Scientist: The target is a phosphoribosyltransferase from Actinomycetes.

Target sequence: MGEANEEREHLTWDGFGEASRSLSRDILAAGFVPEVVVAIARGGLLPAGAIAYGLGIKNCGAINVEFYTGIGTVLDAPEVLPPALDLSYLEGRKVLLVDDVADSGRTLDLAVKLLVDRGAEVRSVTIYTKPTTIIEPDFSWKRTDRWINFPWSWKGSVLEEDGGLPASA

Starting minibinder sequence: QDFFTKEYLLDLFDEAIESLEQNEVPSLSESERKALLAAARETYAEVEAMDEDKDDEEDIEKLRDRAIVILIYYEQAKR

Co-folded model of the target and the binder:
Amino acid sequence: MGEANEEREHLTWDGFGEASRSLSRDILAAGFVPEVVVAIARGGLLPAGAIAYGLGIKNCGAINVEFYTGIGTVLDAPEVLPPALDLSYLEGRKVLLVDDVADSGRTLDLAVKLLVDRGAEVRSVTIYTKPTTIIEPDFSWKRTDRWINFPWSWKGSVLEEDGGLPASA
Amino acid sequence: QDFFTKEYLLDLFDEAIESLEQNEVPSLSESERKALLAAARETYAEVEAMDEDKDDEEDIEKLRDRAIVILIYYEQAKR
């Protein structure tokens, strides 16, 4: 009878701040001093920023995989957009790879392998890890099997709000 | 290190292609789904034809990169 009261994991903005500081302390305690913080966009962008500040690291990048280039051209296939990260830059460097959750773990696994294959020394961090993950992040704040409401996304886009931008409302 | 063997990539693409064919990735628009499926099928064929012993190492690396990026996009869209 567990289904009747199943609730979402709800991360508040304050909770996010505390999680990010806690993860920064864990990374330092493990003796890993990253030279660059790399987000898996989009979910990793906010945690990556917060942890970079927590660690005092100014060098940041993102793996941003998208069809759209921002110049009005649709690509034939997904690409890592060059302005976000140059993979050759990471060779021989200590990289902290950041995402919001390791759910299936496949995105994280592929990203770690991509960076290691390029010669980076990688440690990964997520806010959440689900029991379904095929790869354990090196650092994670909390385990949950619930759907996660993140403070930056659970309300949806402002484009969908009444009285906002013109939409079907 | 070579995490991305031919067999490993083909297995991941088989899953992705089947999922896209069955319209099991609701976050994708119809046009995005068709574009991704076409890219996956084309890349699958190239990976399948790849000969790691004979093909140029740079060409193999570029193909693996393209394959991995397609799979990352698919995995993010699936969630």

Every structure and binding outcome here is a computed prediction rather than a measurement.

How should the binder's R79H mutant rank against the starting sequence?

Colleague: Level with it in predicted binding. Binder Arg79, at the chain's end, has no stable target contact, and histidine only grazes target Asp103. The start remains the parent sequence, the best so far, on which each mutant is built.

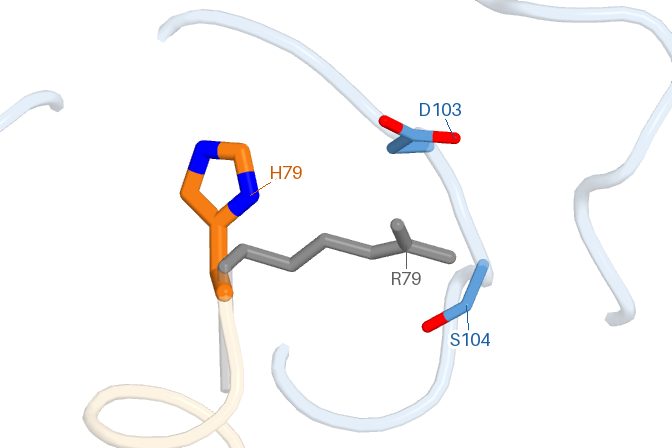
R79H near target Asp103 and Ser104, with the old side chain gray, the new one orange and target residues blue. Each close-up shows one of several predicted models, with close polar atoms joined by dashes; the description keeps to bonds found in a majority of the models.

Scientist: What's the binding outcome of F3Y?

Colleague: No meaningful shift is predicted. Binder Phe3, in a loop, rests against target Lys113 and Val116, while tyrosine keeps only Lys113. Either aromatic ring appears acceptable, and Phe3 stays.

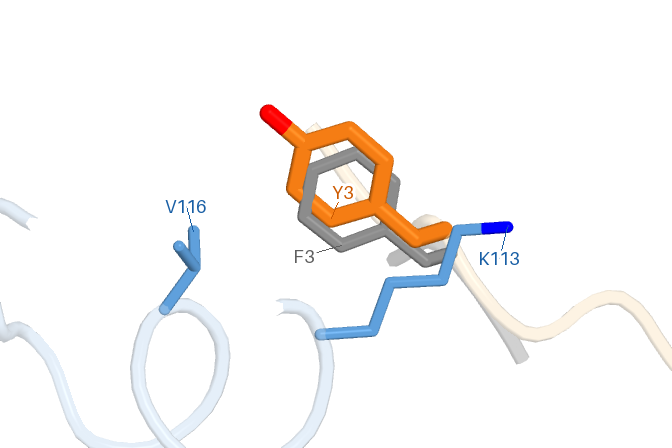
F3Y beside target Lys113 and Val116.

Scientist: How does I72D affect the thermodynamic favorability of binding?

Colleague: It is predicted to drop sharply. Ile72, in the binder's third helix, lies against target Leu110. The mutant cannot be placed reliably, so its contacts are unknown, but burying a charge against leucine is probably costly. Ile72 stays.

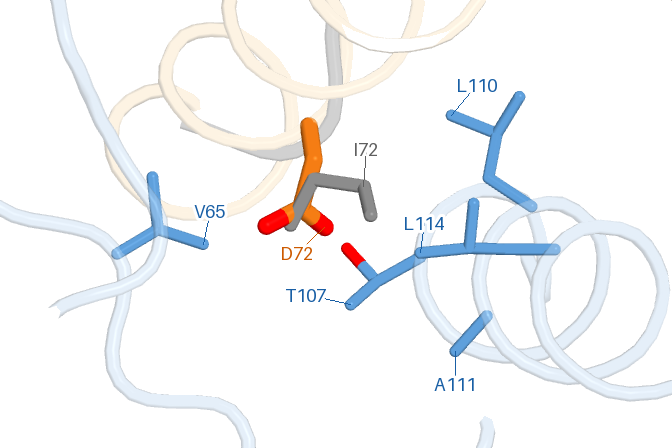
I72D laid onto the parent's pose, near target Val65, Leu110 and Leu114.

Scientist: Tell me whether I72T with Y73W binds better or worse than the parent sequence.

Colleague: Worse, by prediction, so neither is kept. Binder Ile72 meets target Leu110, and its helix neighbor Tyr73 covers target Val65, Glu66, Phe67 and Pro78. The mutant's pose is uncertain. Threonine may supply too little nonpolar surface, or tryptophan too much bulk, but their effects cannot be separated.

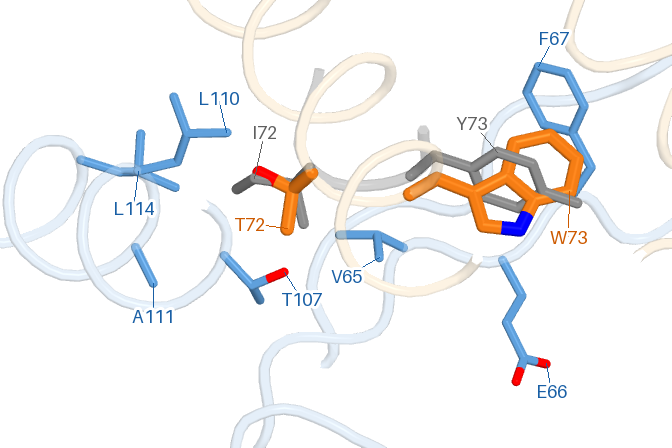
I72T and Y73W among target Val65, Phe67 and Leu110.

Scientist: Where does A35L with Q76R rank?

Colleague: About level in predicted binding, so the parent sequence stands. In the binder's second helix, Leu35 touches target Phe67 as alanine does. In the third, Gln76 contacts target Thr107 and hydrogen-bonds to the backbone of target Ala41. Arginine keeps both and adds a bond to the backbone of target Val65. Losses elsewhere, including binder Val69 against target Val80, may offset that.

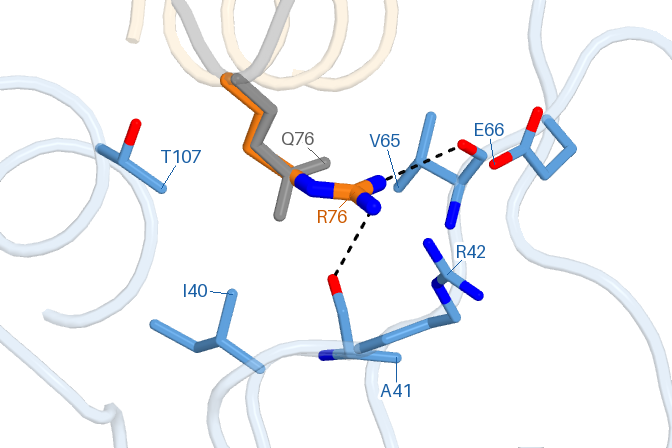
Q76R near target Ala41, Val65 and Thr107.

Scientist: What comes of A35V?

Colleague: No real change in predicted binding, and it is not kept. Binder Val35 loses alanine's contact with target Phe67, which suggests that this contact contributes little here.

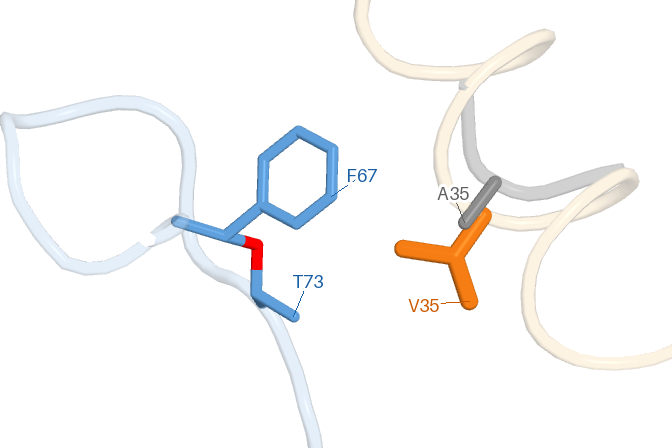
A35V near target Phe67 and Thr73.

Scientist: What does V69Y do to the favorability of binding?

Colleague: It goes up greatly in the prediction. Val69, in the binder's third helix, touches target Val65, Pro78, Glu79 and Val80. Tyrosine keeps the valines and trades the others for target Pro82 and Pro83. Aromatic rings sit well against prolines, so it plausibly fills this nonpolar patch better. Nearby contacts also shift, with binder Ala39 reaching target Phe67 and binder Ile70 reaching target Val80. This becomes the parent sequence.

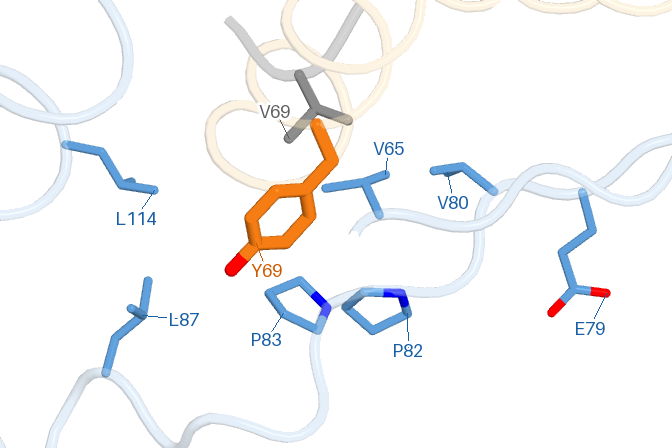
V69Y among target Val65, Val80, Pro82 and Pro83.

Scientist: Does F3D leave binding better or worse?

Colleague: Worse, as modelled, so Phe3 stays. Aspartate in this binder loop still touches target Lys113 but loses Val116, and a new salt bridge from binder Arg64 to target Asp117 does not compensate. Since tyrosine loses Val116 harmlessly, the likelier cause is removing the ring or placing negative charge near Asp117.

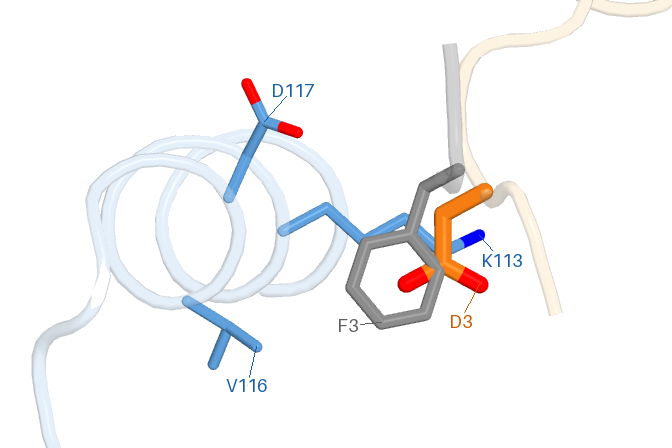
F3D beside target Lys113, Val116 and Asp117.

Scientist: How should S31E with I68V rank against the parent sequence?

Colleague: Above it in predicted binding, and both carry forward. Ser31, in the binder's second helix, has no consistent partner, whereas the longer glutamate reaches target Ile71. In the third helix, Val68 retains isoleucine's contact with target Leu114. Binder Phe3 also gains a backbone hydrogen bond to target Asp117, and binder Phe4 meets target Leu110. The loop may settle more closely, though neither mutation can be credited alone.

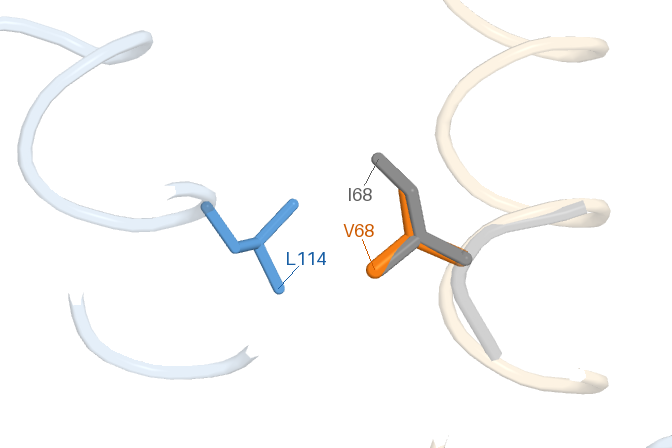
I68V beside target Leu114.

Scientist: What's the outcome of D2S with I72M?

Colleague: No meaningful shift is expected, and neither is kept. In the binder's opening loop, Asp2 only brushes target Asp117, while serine hydrogen-bonds to it. Binder Met72 lies against target Leu110 as isoleucine does, consistent with a need for nonpolar character there.

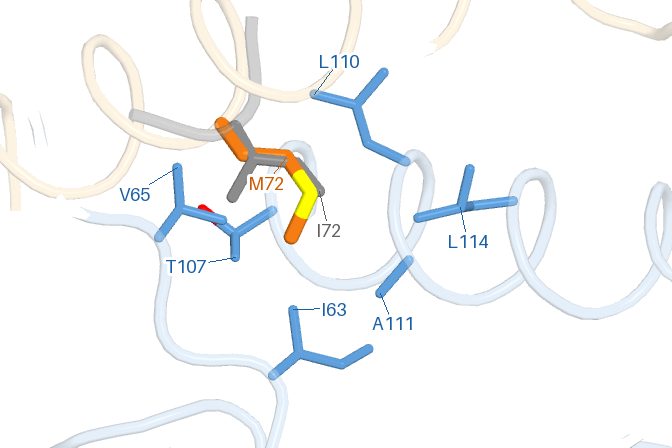
I72M among target Val65, Leu110 and Leu114.

Scientist: How is binding favorability affected by D2S with Y8R?

Colleague: It is essentially unaffected in the prediction, so the parent sequence stands. Binder Ser2 again bonds to target Asp117. Tyr8, in the binder's first helix, hydrogen-bonds to target Lys113, while arginine finds no lasting partner. The effects may be small or may cancel.

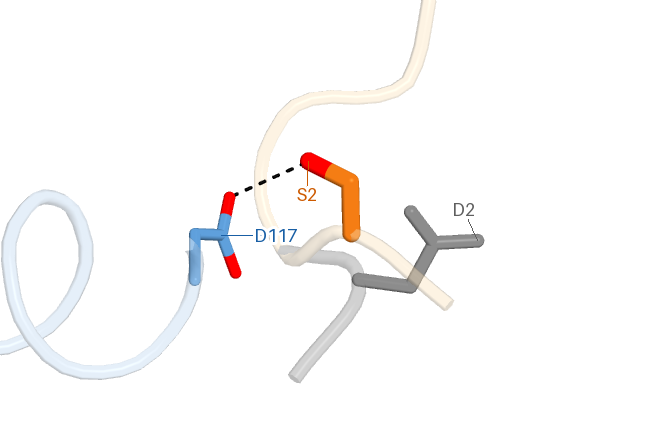
D2S beside target Asp117.

Scientist: Is binding better or worse with Q1S and D65E?

Colleague: Neither; predicted binding is about equal, and both are set aside. At the binder's tip, serine replaces glutamine's glancing contacts with a hydrogen bond to target Asp117. In the third helix, Glu65 preserves aspartate's salt bridge to target Arg118 and also touches target Leu87. Either acid seems to serve.

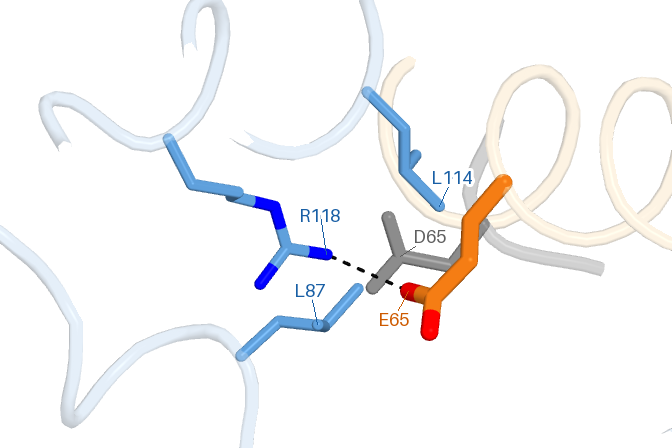
D65E near target Leu87, Leu114 and Arg118.

Scientist: Where does the mutant with D2S, A35E and E61R rank?

Colleague: Level with the parent sequence in predicted binding, so none is kept. Binder Ser2 bonds to target Asp117, while binder Glu35 keeps target Phe67 but loses Thr69 and Pro78. In the third helix, E61R replaces a salt bridge to target Arg118 with neighboring positive charges. That looks unfavorable, so the contacts do not readily explain the tie.

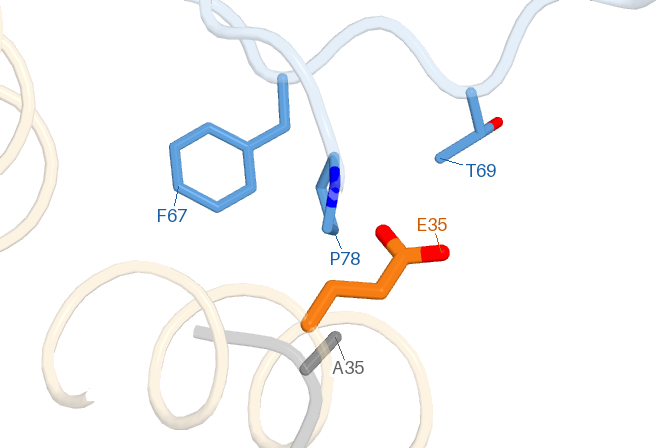
A35E near target Phe67, Thr69 and Pro78.

Scientist: What's the binding outcome of D2E, F3Y and A39I together?

Colleague: A predicted improvement, and all three join the parent sequence. Binder Glu2 skims target Asp117 as aspartate does, and binder Tyr3 preserves phenylalanine's contacts. In the second helix, Ala39 touches only target Phe67, whereas isoleucine extends to target Pro78, Glu79 and Val80 too. That added packing is a plausible cause, although no mutant isolates it.

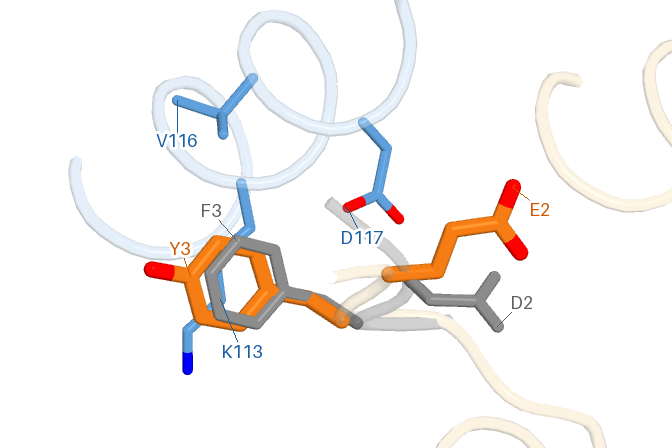
D2E and F3Y beside target Lys113, Val116 and Asp117.

Scientist: How do F4K and Y69V together affect the favorability of binding?

Colleague: It falls steeply in the prediction, so neither is kept. Phe4, in the binder's opening loop, nestles against target Leu110, Lys113 and Leu114, and lysine exchanges that for a salt bridge to target Asp117. Binder Val69 returns to target Pro78, Glu79 and Val80, giving up Pro82, Pro83 and Leu114. Lost aromatic packing fits the earlier V69Y result, but each mutation's share is unknown.

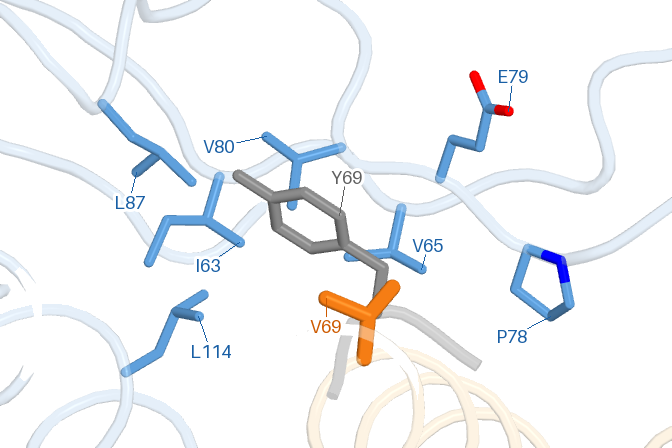
Y69V among target Val65, Pro78, Val80 and Leu114.

Scientist: Tell me whether E31Q leaves binding better or worse.

Colleague: Neither; modelled binding is about equal. Binder Gln31 leans on target Ile71 just as glutamate does, suggesting that the charge is unimportant. Glu31 stays.

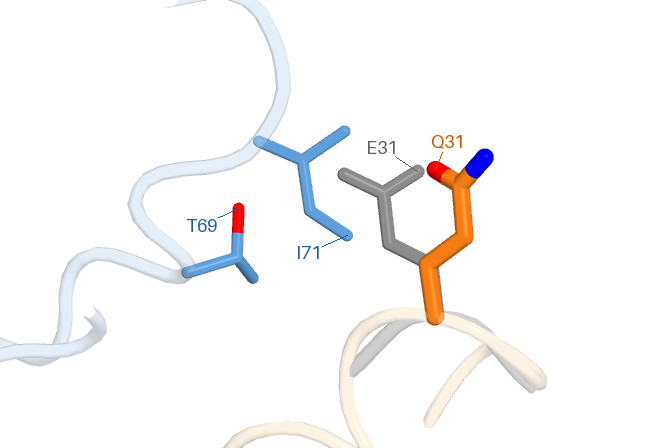
E31Q near target Thr69 and Ile71.

Scientist: Which sequence ranks highest overall?

Colleague: The one carrying D2E, F3Y, S31E, A39I, I68V and V69Y. It is predicted to bind far better than the start, with a confidently modelled interface.

Final sequence: QEYFTKEYLLDLFDEAIESLEQNEVPSLSEEERKALLAIARETYAEVEAMDEDKDDEEDIEKLRDRAVYILIYYEQAKR

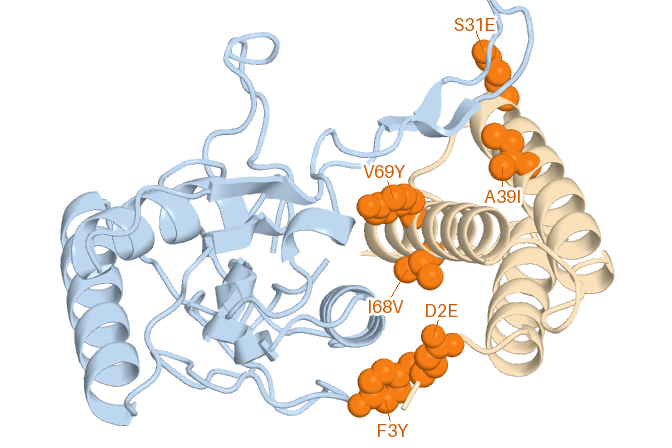
The whole final complex, with the target pale blue, the binder pale orange and side chains that differ from the start as orange spheres.

Scientist: What does this target want from a binder?

Colleague: The predictions favor broad nonpolar packing centered on the binder's third helix. The clearest preferences are tyrosine at 69, reaching target Pro82 and Pro83, and a hydrophobic side chain at 72 against target Leu110. Binder Tyr73 and Ile39 cover target Phe67, and binder Phe4 and Val68 meet target Leu114, though their evidence comes from combined mutations. Binder position 3 favors an aromatic ring against target Lys113.

Around that core, the favored design keeps acids at 15 and 75 facing target Arg106, an acid at 65 facing target Arg118, and a hydrogen-bond donor at 76 for the backbone of target Ala41. Mutants adding hydrogen bonds at binder positions 1, 2 or 76 show no clear predicted gain. The predictions argue against aspartate at 3 or 72, against pairing Thr72 with Trp73, and against stripping the rings from 4 and 69.